# Swapping side chains on a minibinder for allophycocyanin beta-18

The target was allophycocyanin subunit beta-18 from Pyropia yezoensis: MQDAITAILNRYDLTGRYLDKTAVGQLESFFSSGLDRIKIAEIINDQATNILKEAAAQLYEEQPELLRPGGNSYTTRRYAACLRDIEYYLRYASYALVSGSTNILDQRVLNGLKDTYNSLSVPVAPTVRSIQLLQEIIEEELDLQSIKRTDIIQEPFQHLINALSEQDL

The starting design was an 87-residue minibinder: GPELKKRYRKKIAKDIKKMEKKKKKRRKKLSRILDKGESGELTGAQTNAKLIKSLSKAWSDVKTFMVEQLQTIDPDFAREIKLIIFW

The two are predicted to dock like this:
Amino acid sequence: MQDAITAILNRYDLTGRYLDKTAVGQLESFFSSGLDRIKIAEIINDQATNILKEAAAQLYEEQPELLRPGGNSYTTRRYAACLRDIEYYLRYASYALVSGSTNILDQRVLNGLKDTYNSLSVPVAPTVRSIQLLQEIIEEELDLQSIKRTDIIQEPFQHLINALSEQDL
Amino acid sequence: GPELKKRYRKKIAKDIKKMEKKKKKRRKKLSRILDKGESGELTGAQTNAKLIKSLSKAWSDVKTFMVEQLQTIDPDFAREIKLIIFW
């Protein structure tokens, strides 16, 4: 199995489809973004503990019922599981933004997640909110550090949010 | 700690400068290939083959650079990126 960029280039080569200036520009822009992706990944890795703490604090400030009897984060076990899940989303969003592909999110994060949450009675809406908070906190940090390529993080976080917000009925 | 991460940021900044020089060289090469295709010096098929070769080499260089930089930040992260990019 080849990476997505190599597969695209091979498909153009095999089919005789011509790369036009727009396609060349898009590929060159992606390759040039690699420097920004590493810089952003380093910032997120450096701030990971603070990002997690801030996201969790804001989630529970907004939804204190999660920490009360009947809430999904009430027991020590459920609280720890919530923090672990938020860290998991942060980690895999970081992998996706560096690679420029959301395939890892589908395969390692989203596959069966809604069904698992439903069978465990884990509400999806607080999960979506936690991911939104991760994105907002990271965007603020990148802005404070004058990073102009915030578009790089938007795709992985929006992919997670959209996938989890989608209803199957 | 904080001082070790500060050293990694300095290394990354230095390597970014090196990669900016490679980016400039790559853009010049791609522009020349496209110009030759437009002038008729290269056929459409010849132009496409040269673009694919140049872009494939550029992608290989970018993948190597990304993994090398990530190894110094977080070896587990670098391992996962290898699986995603190199599989």

The target's mostly helical site combined hydrophobic residues, including Phe31, Leu35, Ile38, Tyr95 and Val98, with the acidic Asp3, Glu28, Glu42 and Asp46. Three binder helices lay against it. All structures and outcomes here came from computation, not experiment.

## Round 1: Met for Phe77, Phe for Ile85

Methionine in place of Phe77 and phenylalanine in place of Ile85 were predicted to boost binding greatly. On helix 3, Met77 kept the old ring's contacts with target Ser94 and Tyr95 but traded Ala41 for Val98. Phe85 rested against target Ser99, which isoleucine had only grazed. Either swap may have improved the fit, and both entered the running best.

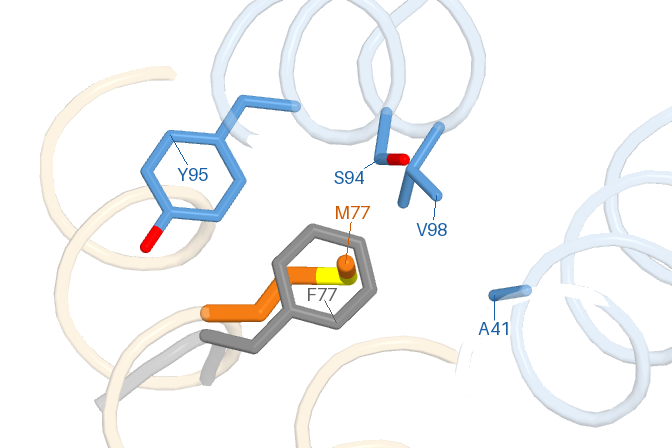
Methionine (orange) in place of Phe77 (gray), with target Ala41, Ser94, Tyr95 and Val98 in blue. Only one of the repeated predictions is pictured each time, with dashes for its possible hydrogen bonds; only those that persist from model to model count as bonds in the text.

## Round 2: Lys for Trp59, Arg for Val62, Phe for Trp87

Lysine in place of Trp59, arginine in place of Val62 and phenylalanine in place of Trp87 were predicted to be highly deleterious. No reliable pose emerged. Trp59 and Val62 had both covered target Phe31 from helix 2, so burying charges there was a plausible cause.

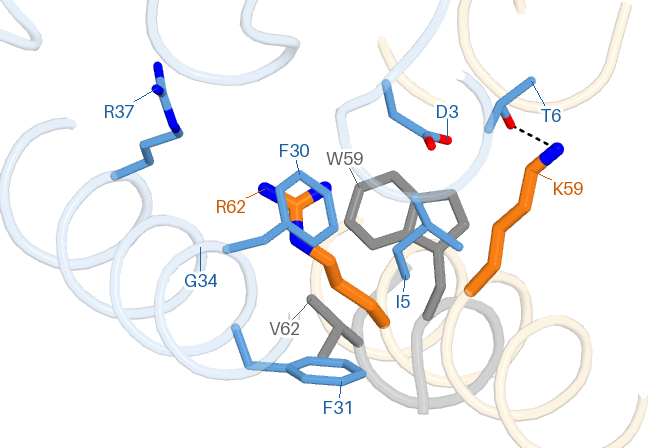
Lysine and arginine in place of Trp59 and Val62, with target Asp3, Ile5, Phe30 and Phe31.

## Round 3: Asn for Arg9

Asparagine in place of Arg9 was predicted to be neutral and was not kept. This helix 1 position lost its salt bridges to target Glu42 and Asp46, suggesting that they were dispensable.

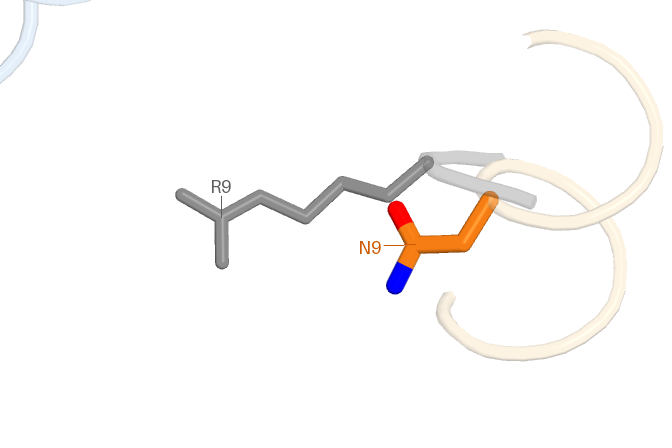
Asparagine in place of Arg9, with the old binder overlaid on the new pose.

## Round 4: His for Arg9, Asn for Trp59

With histidine in place of Arg9 and asparagine in place of Trp59, the design was predicted to bind more weakly. Asn59 still touched target Ile5 and Phe31 but lost Phe30 and the hydrogen bond to Asp3. Since Arg9's salt bridges had seemed expendable, removing the large tryptophan ring was the likelier cost.

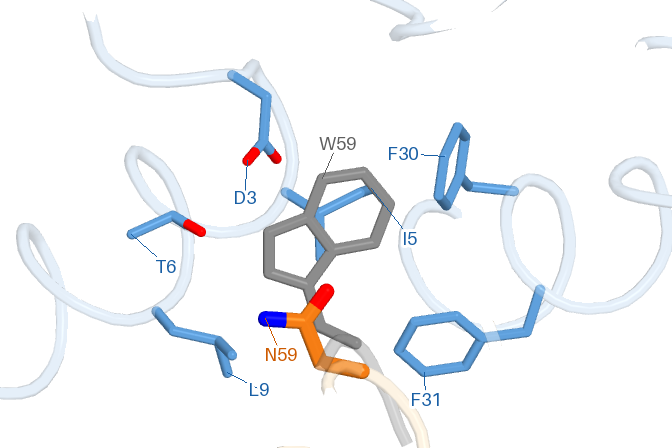
Asparagine in place of Trp59, with target Asp3, Ile5, Leu9, Phe30 and Phe31.

## Round 5: Phe for Lys23, Glu for Gly44, Asn for Trp87

Phenylalanine in place of Lys23, glutamate in place of Gly44 and asparagine in place of Trp87 were predicted to diminish binding. Phe23 added contacts with target Phe31 and Leu35, and Glu44 met target Tyr18. However, helix 1 lost contacts with target Val24 and Glu28, perhaps to accommodate the new ring.

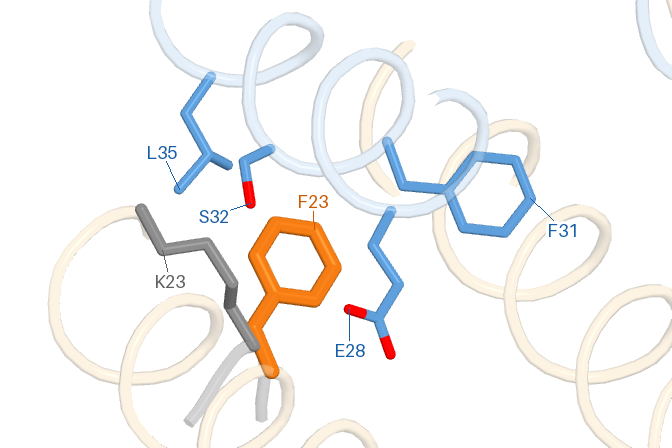
Phenylalanine in place of Lys23, with target Glu28, Phe31, Ser32 and Leu35.

## Round 6: Asp for Asn48

Aspartate in place of Asn48 was predicted to be very harmful. Both versions of this helix 2 residue touched target Tyr18 and hydrogen-bonded to the backbone of target Leu19, so their contacts did not explain the drop. A negative charge may have been costly beside this acidic site.

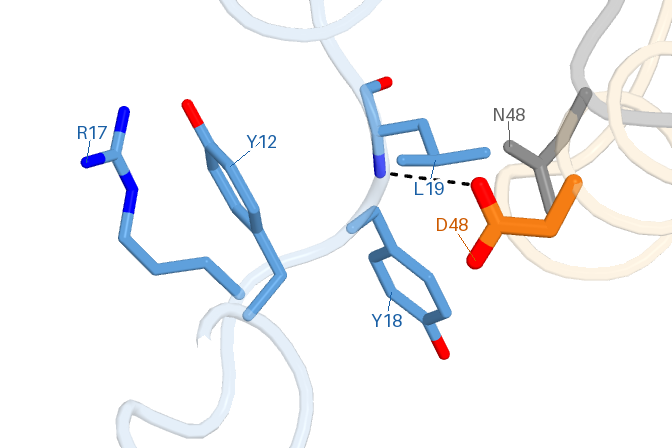
Aspartate in place of Asn48, with target Tyr12, Arg17, Tyr18 and Leu19.

## Round 7: Thr for Arg26

Threonine in place of Arg26 was predicted to diminish binding sharply. From helix 1, arginine had formed a salt bridge with target Glu28 and leaned on target Phe31. Threonine, probably too short to reach, made no lasting contact.

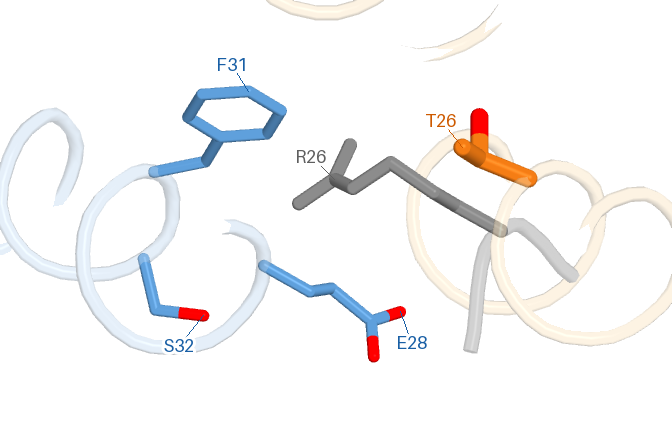
Threonine in place of Arg26, with target Glu28, Phe31 and Ser32.

## Round 8: His for Arg27, Thr for Ile84

Histidine in place of Arg27, paired with threonine in place of Ile84, was predicted to be deleterious. Position 27's salt bridge to target Glu28 became a hydrogen bond, while the smaller Thr84 hardly reached target Ser99. Either loss could have mattered.

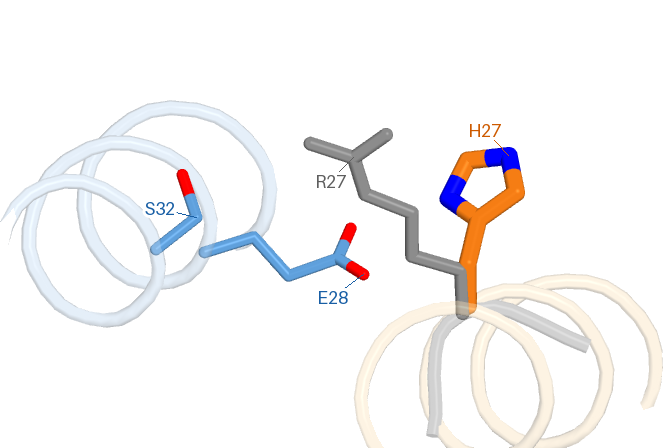
Histidine in place of Arg27, with target Glu28 and Ser32.

## Round 9: Arg for Ile12, Ser for Arg27, Asn for Leu30

Arginine in place of Ile12, serine in place of Arg27 and asparagine in place of Leu30 were predicted to be beneficial. Where Ile12 had only brushed target Ile38 and Glu42, Arg12 lay against both and formed a salt bridge with the glutamate. Ser27 and Asn30 hydrogen-bonded to target Glu28, possibly offsetting its lost salt bridges to binder positions 26 and 27. These helix 1 swaps joined the running best together.

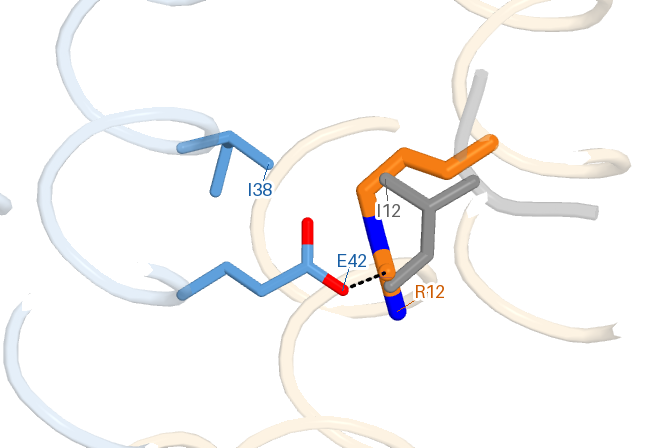
Arginine in place of Ile12, with target Ile38 and Glu42.

## Round 10: Asn for Trp87

Asparagine in place of Trp87 was predicted to be harmless, and the running best stood. At the binder's tip, a glancing contact with target Met1 became a hydrogen bond between backbones, which needs no particular side chain.

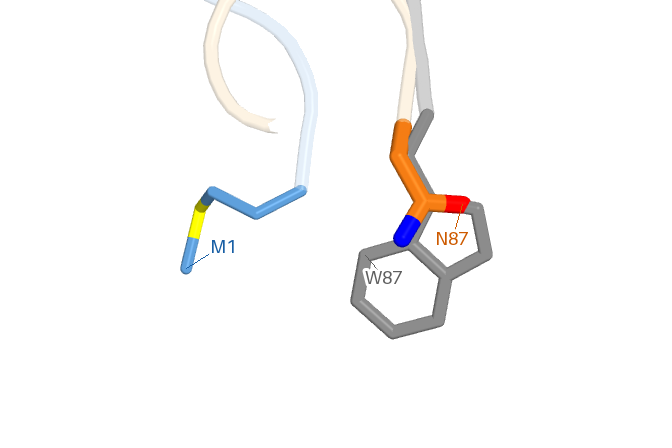
Asparagine in place of Trp87, with target Met1.

## Round 11: Leu for Lys23

With leucine in place of Lys23, the design was predicted to bind more tightly and became the running best. Lysine had rested on target Ser32, whereas leucine only skimmed that residue and nearby Phe31 and Leu35. The benefit may have been indirect, as binder Leu55 gained contacts with target Leu19 and Val24.

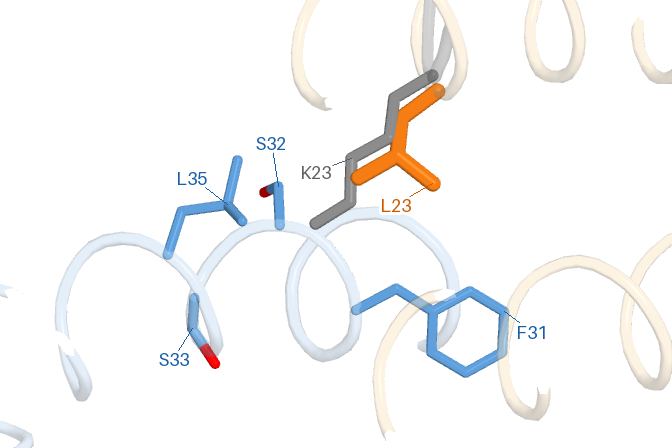
Leucine in place of Lys23, with target Phe31, Ser32, Ser33 and Leu35.

## Round 12: Trp for Asn30, Ile for Trp59, Tyr for Trp87

Tryptophan in place of Asn30, isoleucine in place of Trp59 and tyrosine in place of Trp87 were predicted to be neutral overall and were set aside. Of Trp59's target partners, Ile59 retained only Phe31. Trp30 spread across target Val24, Glu28 and Phe31, which may have compensated.

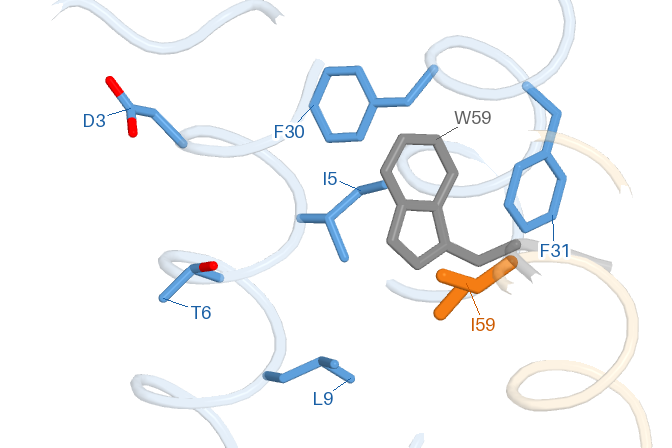
Isoleucine in place of Trp59, with target Asp3, Ile5, Phe30 and Phe31.

## Round 13: Asn for Ile52

Asparagine in place of Ile52 was predicted to be harmless but was not adopted. This helix 2 position gave up packing against target Tyr12 and Asp13 for a hydrogen bond to the backbone of target Leu9, apparently an even trade.

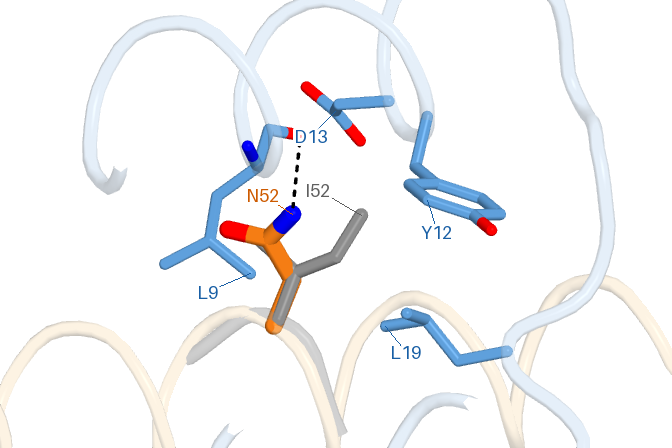
Asparagine in place of Ile52, with target Leu9, Tyr12, Asp13 and Leu19.

## Round 14: His for Lys5, Asn for Leu34, Leu for Gly44

With histidine in place of Lys5, asparagine in place of Leu34 and leucine in place of Gly44, the design was predicted to bind far more weakly. Leu44 reached target Tyr18, but His5 lost the salt bridge to target Asp46, and Asn34 let go of target Lys21 and Val24. The pose shifted, perhaps because helix 1 had loosened at both ends.

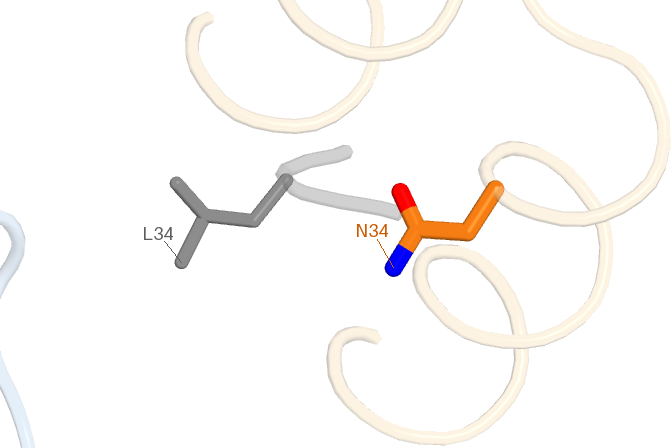
Asparagine in place of Leu34, with the old binder overlaid on the new pose.

## Round 15: Ile for Leu23, Lys for Ala58, Asn for Trp87

Isoleucine in place of Leu23, lysine in place of Ala58 and asparagine in place of Trp87 were predicted to be neutral, leaving the running best unchanged. Ile23 settled against target Leu35, and Lys58, like alanine, touched target Phe31. Binder Leu55 lost contacts, possibly cancelling any gain.

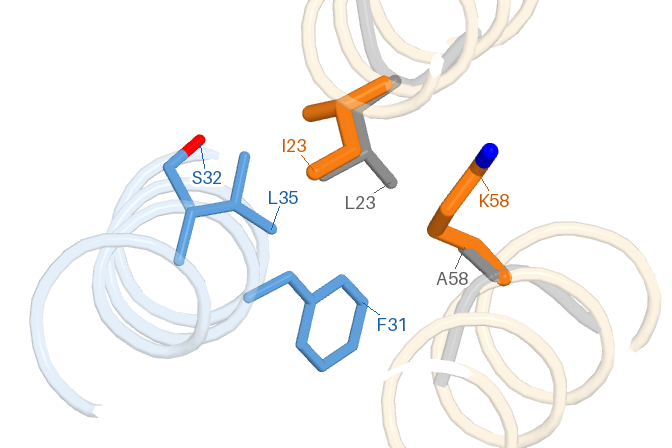
Isoleucine and lysine in place of Leu23 and Ala58, with target Phe31, Ser32 and Leu35.

## What this target wants

The best design came from round 11 and was predicted to bind far more tightly than the start, carrying Arg12, Leu23, Ser27, Asn30, Met77 and Phe85: GPELKKRYRKKRAKDIKKMEKKLKKRSKKNSRILDKGESGELTGAQTNAKLIKSLSKAWSDVKTFMVEQLQTIDPDMAREIKLIFFW

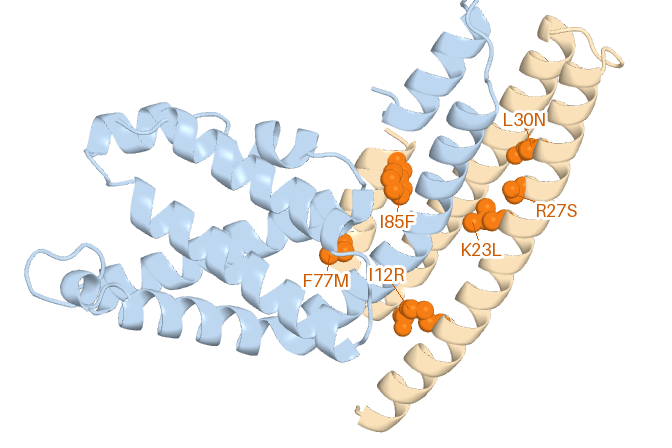
The final complex, with the target pale blue, the binder pale orange and the changed side chains as orange spheres.

The predictions favored a hydrophobic center, with binder Leu55, Trp59 and Val62 around target Phe31 and an aliphatic residue nearby at position 23. On helix 3, they preferred Met77 and Phe85 together against the target's Tyr95, Val98 and Ser99 patch. Among polar residues, they favored a neutral amide at 48 and, as a group, Arg12 facing target Glu42 with small hydrogen-bond donors at 27 and 30 facing target Glu28. Binder positions 9, 52 and 87 each tolerated asparagine.

The predictions argued against aspartate at 48 and threonine at 26, although Arg26 no longer made steady contact in the final model. Less certainly, because these swaps came in combinations, they also disfavored polar or charged replacements for binder Leu34, Trp59 and Val62.